The target was the sarcosine oxidase gamma subunit from Nitrincola.

Target sequence: MTQLNFERLADWQGWIMTGPDSTSALTGAGLPVPDGPLSALQADAAIVARTGRDEFMVFMPSGGSAPVGEWCFQRHDTIFRLSGADWLAVMAQLCQFDFRQMRPGDWQMLAVAGINCWLYAPADRPDTLLLGCDPGFSAYLAHTFEAVINDVGQTSVDRGDV

Starting binder sequence: SLKELLERIFELIRRVGRNPGDEEAIEELRELVDRAMRMSPDPRLVKSLVKHALWPYFGFRKLFRRLFRRH

Predicted structure:
């Protein structure tokens, strides 16, 4: 029996990178380079998403080797982790995208509860979704997810699926 | 420097994104973006960065068009 968990990940860093030297900046920091747009790769805990031809978003826990470059700028995203066997039921209440189509390693940029978020399905963690948003929306999203998770948990108890 | 200017632009984008009625901040943002577009060896990179910085906020496409209508 797997419980739903929704938690903010502390001490993460993020960057937006663009320009013709962006791939060299990634490899110089020991980071992977995704092959196509709207794709992502992970090295250890670091996530690199390609958002365009020479455009990347990079996220990692603090202490990792930051990318450096003229067109590399820090982001301050709040990152949440949703985990548990019923995470699809949670997302079905919050987003129109059918998350059954989301594969390990997939990157999406979608509105979740009305807030533009990025979403990543870690290749090495089944039943887990990472979600990033602007810090100004973090309290709203946390309260909204807590309510939906509680509703999903009550629905499972009502059906006897505990 | 252009990097310092872009960092200030991103700070202002966060301010405007969290309070889109702040017309004084929006006008300051327009002025800074116009300056960055003139200073940049490749203005397309400025547009790309601003788009990605704006994307989290409601109404970002309208604001993006407003910032770049003069270019």
């Amino acid at each position: 029996m797997t419980q739903l968990n929704f938690e903010r990940l502390a001490d993460w860093q993020g960057w937006i990178m663009t320009g013709p030297d962006s791939t060299s900046a990634l490899t110089g920091a020991g980071l992977p380079v995704p092959d196509g747009p709207l794709s992502a790769l992970q090295a250890d805990a670091a996530i690199v998403a390609r958002t365009g031809r020479d455009e990347f978003m990079v996220f990692m826990p603090s202490g990792g080797s930051a990318p450096v470059g003229e067109w590399c700028f820090q982001r301050h995203d709040t990152i949440f982790r949703l985990s548990g066997a019923d995470w699809l039921a949670v997302m079905a209440q919050l987003c129109q995208f059918d998350f059954r189509q989301m594969r390990p390693g997939d990157w999406q940029m979608l509105a979740v509860a009305g807030i533009n978020c990025w979403l990543y399905a870690p290749a090495d963690r089944p039943d887990t979704l990472l979600l990033g948003c602007d810090p100004g929306f973090s309290a709203y999203l946390a309260h909204t997810f807590e309510a939906v998770i509680n509703d999903v948990g009550q629905t499972s108890v009502d059906r006897g699926d505990v | 420097s252009l990097k310092e200017l872009l960092e200030r632009i991103f700070e202002l984008i966060r301010r405007v994104g969290r309070n889109p009625g702040d017309e004084e901040a929006i006008e300051e943002l327009r002025e800074l973006v116009d300056r960055a577009m003139r200073m940049s060896p490749d203005p397309r990179l400025v547009k790309s960065l601003v788009k990605h910085a704006l994307w989290p906020y409601f109404g970002f496409r309208k604001l993006f068009r407003r910032l770049f209508r003069r270019h």

All structures and binding effects described here were computed, and none were measured.

## Round 1: positions 48, 49 and 57

The binder received S to Y at position 48, L to F at position 49 and Y to W at position 57. In helix 3, S48 had hydrogen-bonded to target E55, and L49 had nestled among target I16, T18, W71 and F73. Loop residue Y57 had contacted target D134 and F137.

The variant came out far behind the starting design in the prediction and could not be placed reliably on the target. Three larger side chains may have overcrowded the interface, though none could be blamed individually.

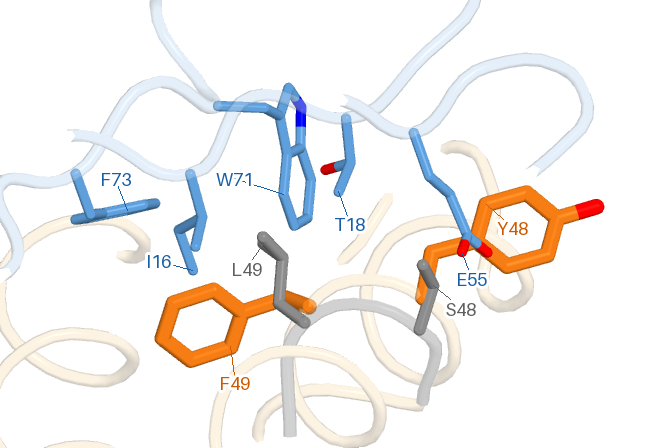
L to F at position 49 and S to Y at position 48, with old side chains gray, new ones orange, and target I16, T18, E55, W71 and F73 blue. Each close-up shows one of several predicted models, with close polar atoms joined by dashes; the description keeps to bonds found in a majority of the models.

## Round 2: positions 6, 14 and 42

Next came L to F at position 6 and R to E at position 14, both in helix 1, with D to G at loop position 42. L6 had rested against target W71 and F73, while R14 and D42 had only grazed target H76 and W71, respectively.

Predicted affinity fell. F6 kept both aromatic partners, but E14 and G42 made no lasting contact, and binder R18 lost its salt bridge to target D134. The charge reversal at position 14 may have disfavored that acidic neighborhood.

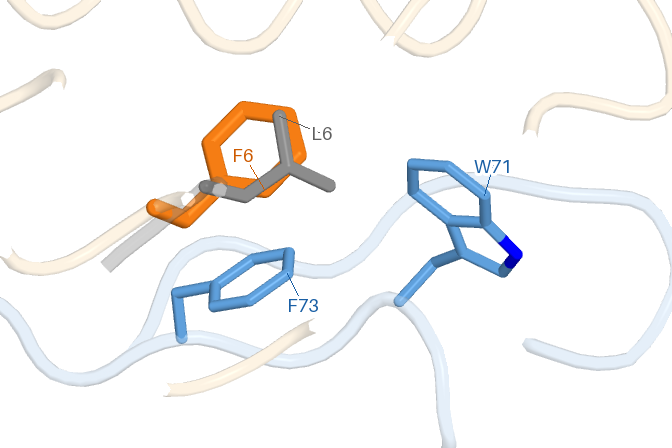
L to F at position 6, beside target W71 and F73.

## Round 3: positions 18 and 45

R to I at position 18 was paired with L to F at position 45. R18, in helix 1, had formed the salt bridge to target D134, and L45, in helix 3, had lain against target T18, G19 and W71.

The modelled interface deteriorated. I18 found no steady partner, and F45 traded target T18 for P20. The missing salt bridge or the bulkier ring could have outweighed the packing gained elsewhere.

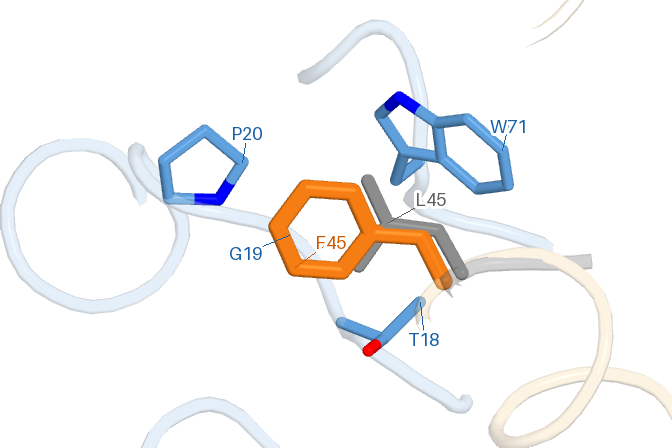
L to F at position 45, with target T18, G19, P20 and W71.

## Round 4: positions 45 and 52

Helix 3 took L to I at position 45 and H to R at position 52. L45 had touched target T18, G19 and W71, while H52 had leaned on target I16 and hydrogen-bonded to E55.

Predicted affinity rose, and this became the parent sequence. I45 kept target G19 and W71. R52 formed a salt bridge with target E55, hydrogen-bonded to the T51 backbone and lay along M57 and M109. Arginine's long stem and charged tip plausibly suited methionines beside an acid, although its effect was not isolated.

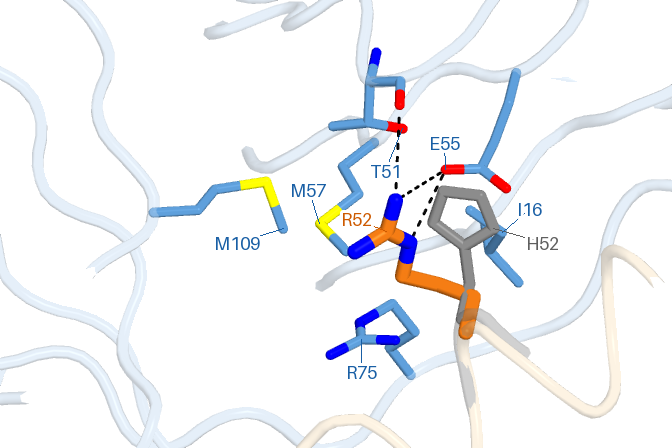
H to R at position 52, among target I16, T51, E55, M57 and M109.

## Round 5: position 53

The only mutation was A to F at position 53, where the helix 3 alanine had made no steady target contact.

This design came out ahead in the prediction and was carried forward. The ring settled against target I16 and R75, probably covering surface that a methyl group could not reach.

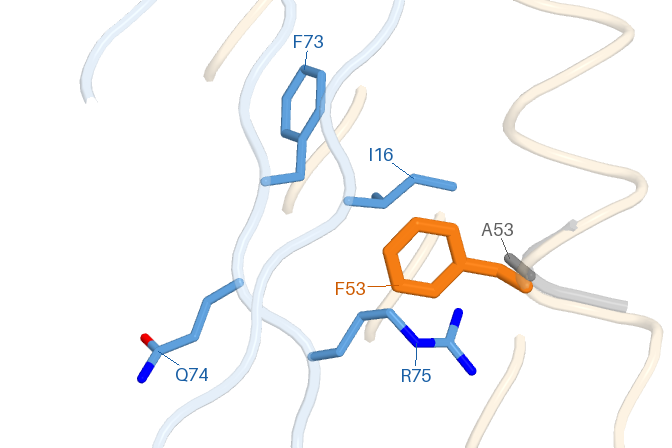
A to F at position 53, near target I16, F73, Q74 and R75.

## Round 6: positions 6 and 48

L to I at position 6 accompanied S to R at position 48. The leucine had contacted target W71 and F73, and the serine had hydrogen-bonded to target E55.

Predicted affinity was much lower. I6 retained its partners, but R48 engaged nothing consistently, and binder L2 slipped off target W71. Isoleucine's branching near the backbone may have disturbed the seating of helix 1, with the lost hydrogen bond a possible further cost.

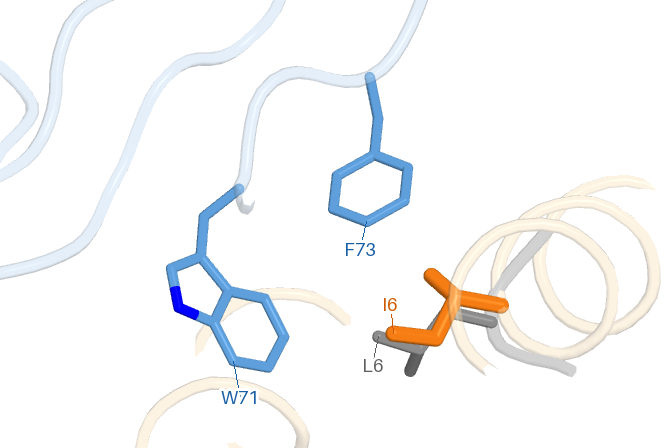
L to I at position 6, next to target W71 and F73.

## Round 7: positions 3, 10 and 55

The mutations were K to P at position 3, F to L at position 10 and W to L at position 55. In helix 1, K3 had hydrogen-bonded to the backbone of target G69 and C72 and, like F10, touched target F73. In helix 3, W55 had covered target M109, N116 and C117.

The modelled interface deteriorated sharply. P3 lost the hydrogen bonds, L10 still reached target F73, and L55 kept only a backbone hydrogen bond to target N116. Proline has no donor and leucine lacks tryptophan's broad face, so several losses probably added up.

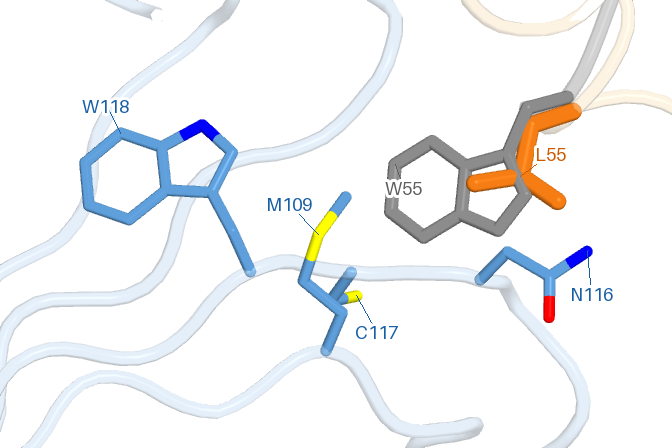
W to L at position 55, with target M109, N116, C117 and W118.

## Round 8: positions 49, 52 and 53

Helix 3 received L to F at position 49, R to N at position 52 and F to E at position 53. All three original residues had touched target I16, and R52 had also paired with target E55.

Predicted affinity fell steeply, and no dependable binding geometry emerged. Crowding at position 49, loss of the salt bridge and a charge beside nonpolar target I16 were all plausible causes.

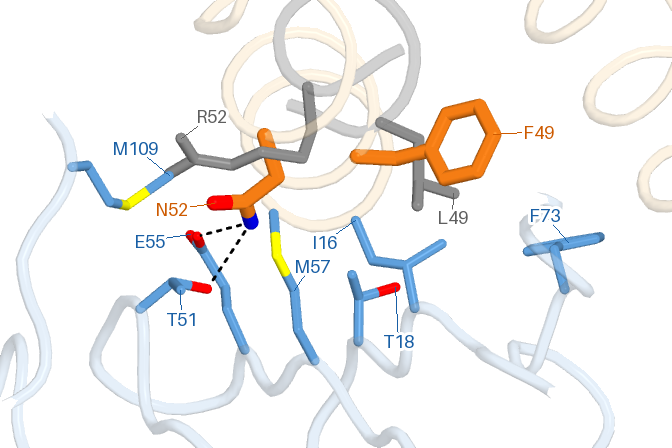
R to N at position 52 and L to F at position 49, amid target I16, T18, E55, M57 and F73.

## Round 9: position 10

F to L at position 10 was now tried alone, replacing the ring that had rested on target F73.

The variant came out behind in the prediction. L10 still met target F73, but binder L49 lost target T18 and W71, despite some new packing elsewhere. The larger ring may have helped seat the neighboring hydrophobic residues.

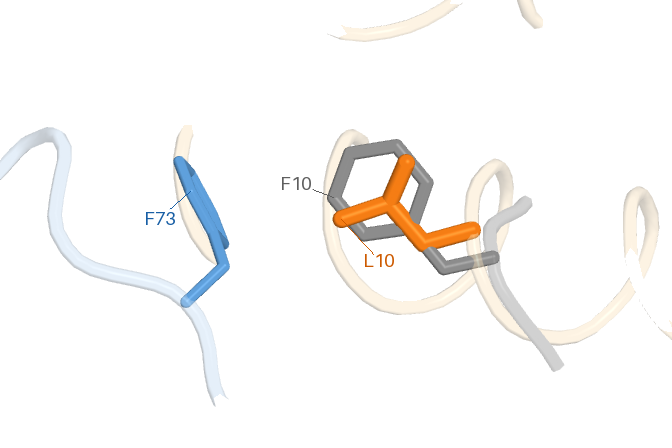
F to L at position 10, beside target F73.

## Round 10: positions 40, 53 and 57

This round combined S to Y at position 40, F to Y at position 53 and Y to H at position 57. Loop residue S40 had brushed target W71, F53 had covered target I16 and R75, and Y57 had lain against target D134 and F137, hydrogen-bonding to the former.

Predicted affinity was far lower. Y40 gained packing against target W71 and Y53 a hydrogen bond to the target Q74 backbone, but H57 lost its hydrogen bond and its contact with target F137. That aromatic contact may have mattered more than the additions.

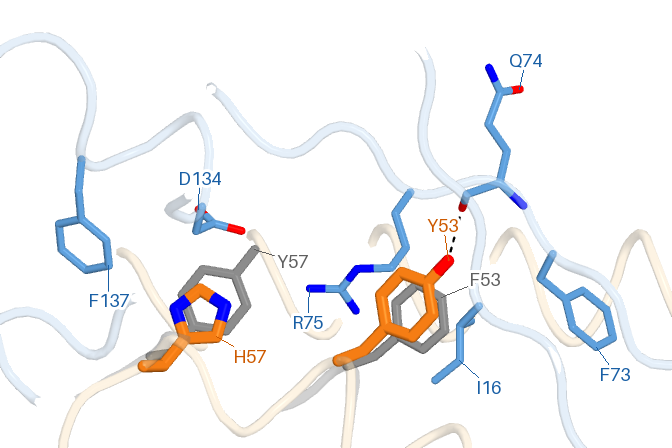
F to Y at position 53 and Y to H at position 57, with target I16, Q74, R75, D134 and F137.

## Round 11: position 3

K to R at position 3 replaced the lysine that had touched target F73 and bonded to the G69 and C72 backbone.

Predicted affinity was essentially unchanged, and the parent sequence kept lysine. Arginine preserved those contacts and added a hydrogen bond to the target E70 backbone, perhaps worth little in competition with water.

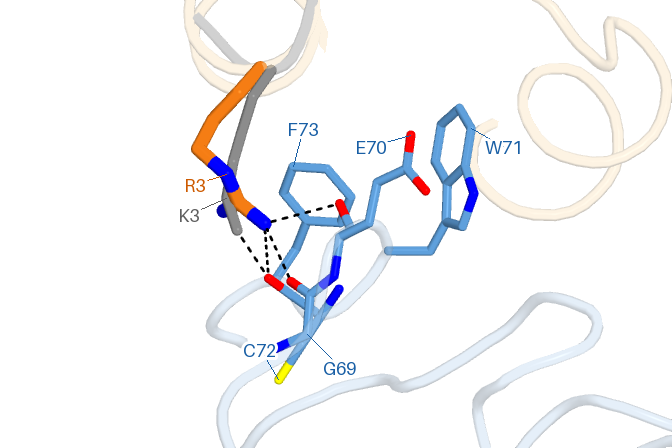
K to R at position 3, alongside target G69 through F73.

## Round 12: positions 18, 42 and 57

Here the mutations were R to L at position 18, D to R at position 42 and Y to F at position 57. In this parent sequence, neither R18 nor D42 had held a steady contact, while Y57 had hydrogen-bonded to target D134 and touched F137.

The modelled interface improved, and all three were kept. L18 only skimmed the target, R42 lay against target P20 and W71, and F57 retained the packing on target D134 and F137. Binder R14 now formed a salt bridge with target D134. Removing the tyrosine hydroxyl may have freed that carboxylate, though no mutation was tested alone.

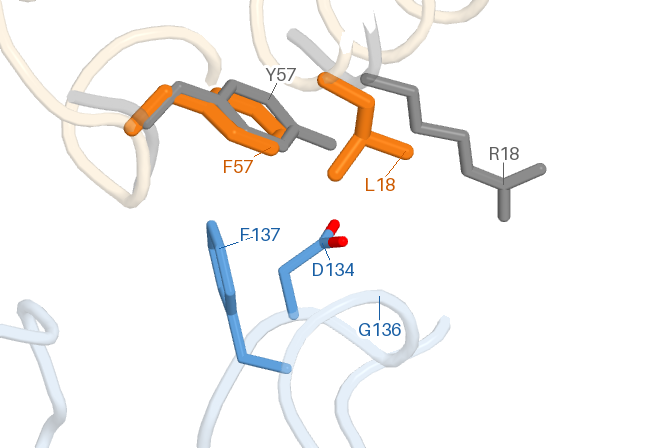
Y to F at position 57 and R to L at position 18, near target D134, G136 and F137.

## Round 13: position 53

F to V at position 53 removed the ring that had covered target I16 and R75.

The variant came out about level in the prediction, and F53 stayed. Valine made no steady contact, so the contacts did not explain why it matched phenylalanine when alanine had not.

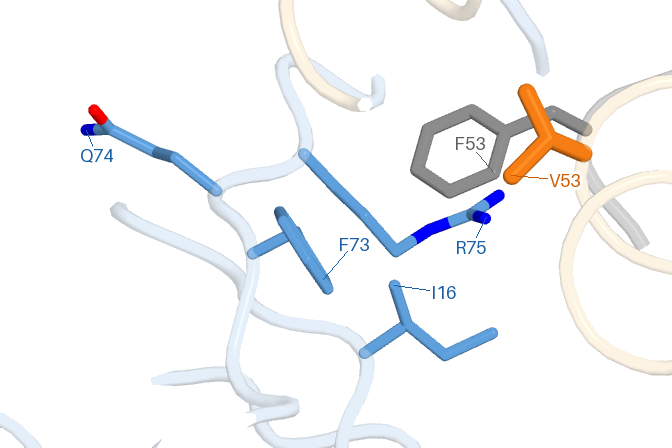
F to V at position 53, by target I16, F73, Q74 and R75.

## Round 14: positions 53 and 57

F to A at position 53 and F to Y at position 57 restored two starting residues. F53 had contacted target I16 and R75, and F57 target D134 and F137.

Predicted affinity fell. A53 lost the packing, and as Y57 regained its hydrogen bond to target D134, the salt bridge from binder R14 disappeared. This fitted the idea of competition for that carboxylate, although the alanine could also have explained the decline.

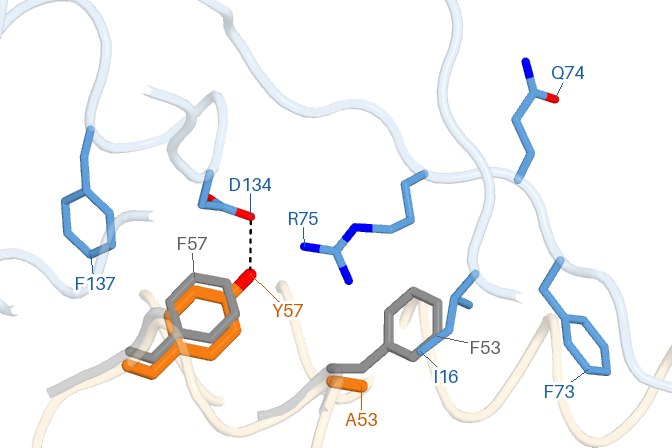
F to Y at position 57 and F to A at position 53, with target I16, R75, D134 and F137.

## Round 15: positions 3, 14 and 49

K to F at position 3 came with R to H at position 14 and L to D at position 49. K3 had bonded to the target backbone, R14 had paired with target D134, and L49 had sat among target I16, T18, W71 and F73.

The design came out far behind in the prediction, with no trustworthy placement. Burying aspartate in a largely hydrophobic patch was a likely penalty, possibly compounded by removing two positive side chains.

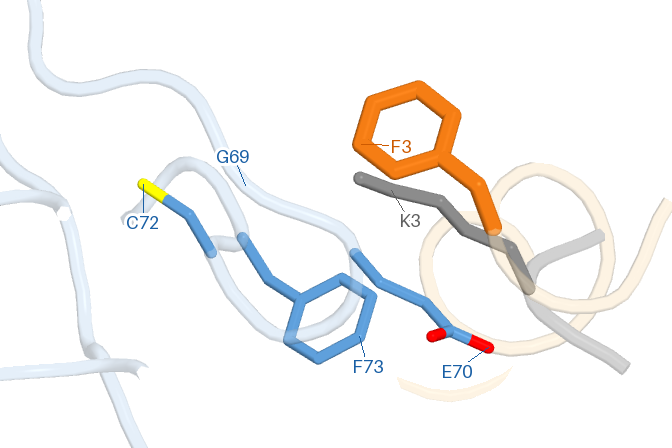
K to F at position 3, near target G69, E70, C72 and F73.

## Round 16: position 9

I to A at position 9 shortened a helix 1 residue that had made no lasting target contact.

Predicted affinity held about steady, and the mutation was not retained. Alanine also stayed clear of the target, suggesting that this position contributed little to the interface.

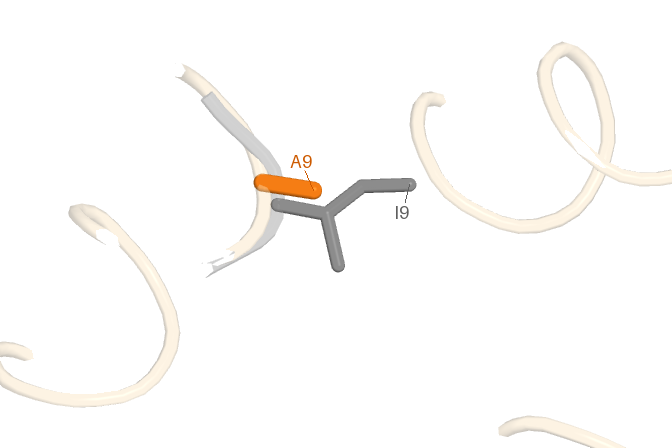
I to A at position 9, with no target residue near enough to show.

## Round 17: positions 3 and 42

K to R at position 3 returned, with R to E at position 42. K3 had bonded to the backbone of target G69 and C72, and R42 had rested on target P20 and W71.

The modelled interface neither improved nor deteriorated appreciably, leaving the parent sequence in place. R3 again reached the target E70 backbone, while E42 kept only target W71. Positive charge at position 42 therefore seemed dispensable.

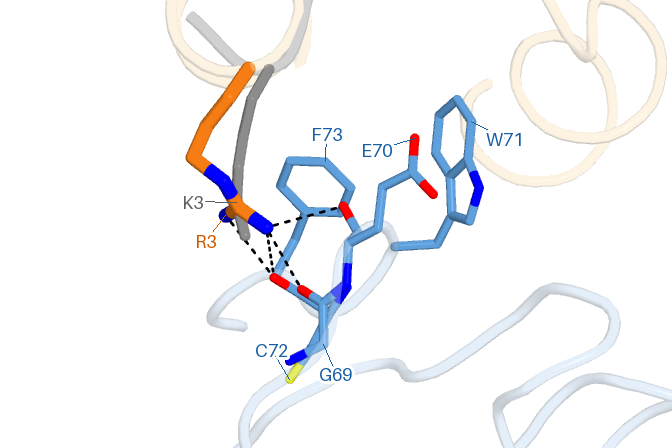
K to R at position 3, with target G69, E70, W71, C72 and F73.

## Round 18: positions 3 and 48

K to R at position 3 was next joined by S to R at position 48. K3 had hydrogen-bonded to the target backbone, and S48 to target E55.

Predicted affinity was about the same, and neither mutation was kept. R3 behaved as before, R48 formed a salt bridge with target E55, and binder L49 lost target W71. Tolerance of R48 here pointed toward I6 as the problem in round 6, although the surrounding sequence differed.

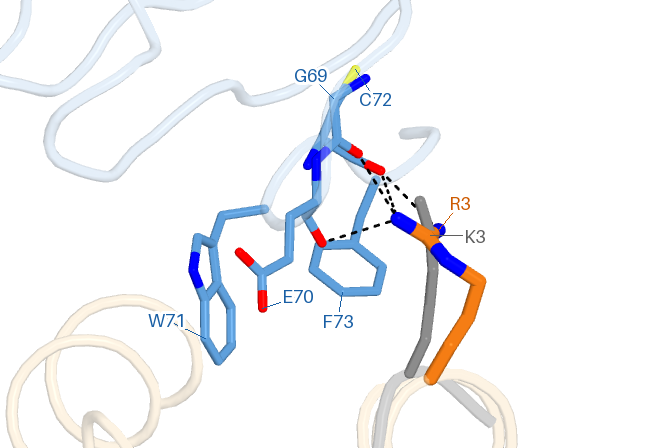
K to R at position 3, beside the target stretch from G69 to F73.

## Round 19: positions 14, 49 and 53

The binder took R to L at position 14, L to D at position 49 and F to Y at position 53. R14 had paired with target D134, L49 had occupied the patch around target I16 and W71, and F53 had touched target I16 and R75.

Predicted affinity fell a long way, and the binder's position on the target became uncertain. As in round 15, aspartate at position 49 was the chemical suspect, but both variants also lacked R14.

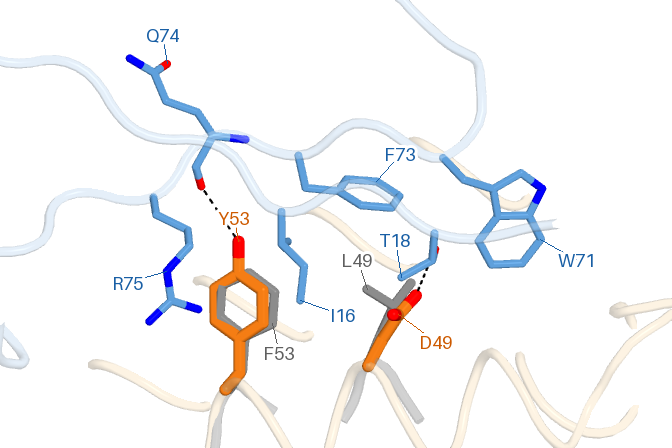
L to D at position 49 and F to Y at position 53, among target I16, T18, W71, F73 and R75.

## What the predictions favored

The best design came from round 12 and stood far ahead of the start in the prediction, with a confidently modelled interface. It carried I45 and R52 from round 4, F53 from round 5, and L18, R42 and F57 from round 12.

Final binder sequence: SLKELLERIFELIRRVGLNPGDEEAIEELRELVDRAMRMSPRPRIVKSLVKRFLWPFFGFRKLFRRLFRRH

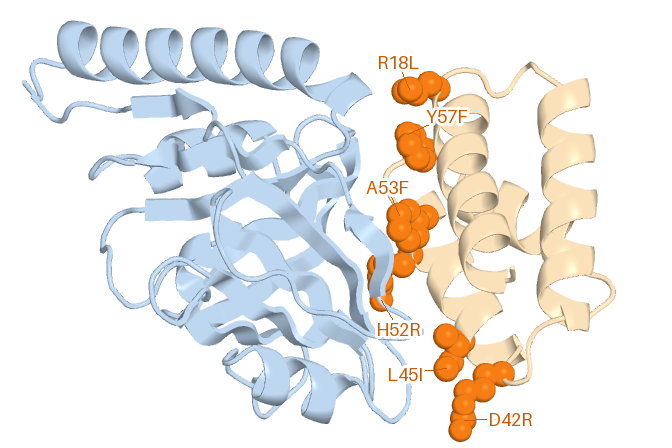
The final complex, with the target pale blue, the binder pale orange and side chains differing from the start as orange spheres.

The predictions favored a closely fitted hydrophobic center over target I16, W71 and F73, supplied by binder L6, F10 and L49 and flanked by L2, I45 and V46. Phenylalanine was preferred over leucine at position 10 and over alanine at position 53, where valine also served. The best design kept W55 spread across target M109, N116 and C117.

Around that center, they favored binder R52 at target E55, binder R14 at target D134 with F57 against target F137, and lysine or arginine at position 3 to bond to the target backbone. Positions 9 and 42 were tolerant, and extra polar contacts alone did not assure higher predicted affinity.

Designs fared poorly with aspartate or phenylalanine at position 49, isoleucine at 6, proline or phenylalanine at 3, leucine at 55, or histidine or tryptophan at 57. The predictions argued for avoiding these, with the caution that each was tried only alongside other mutations.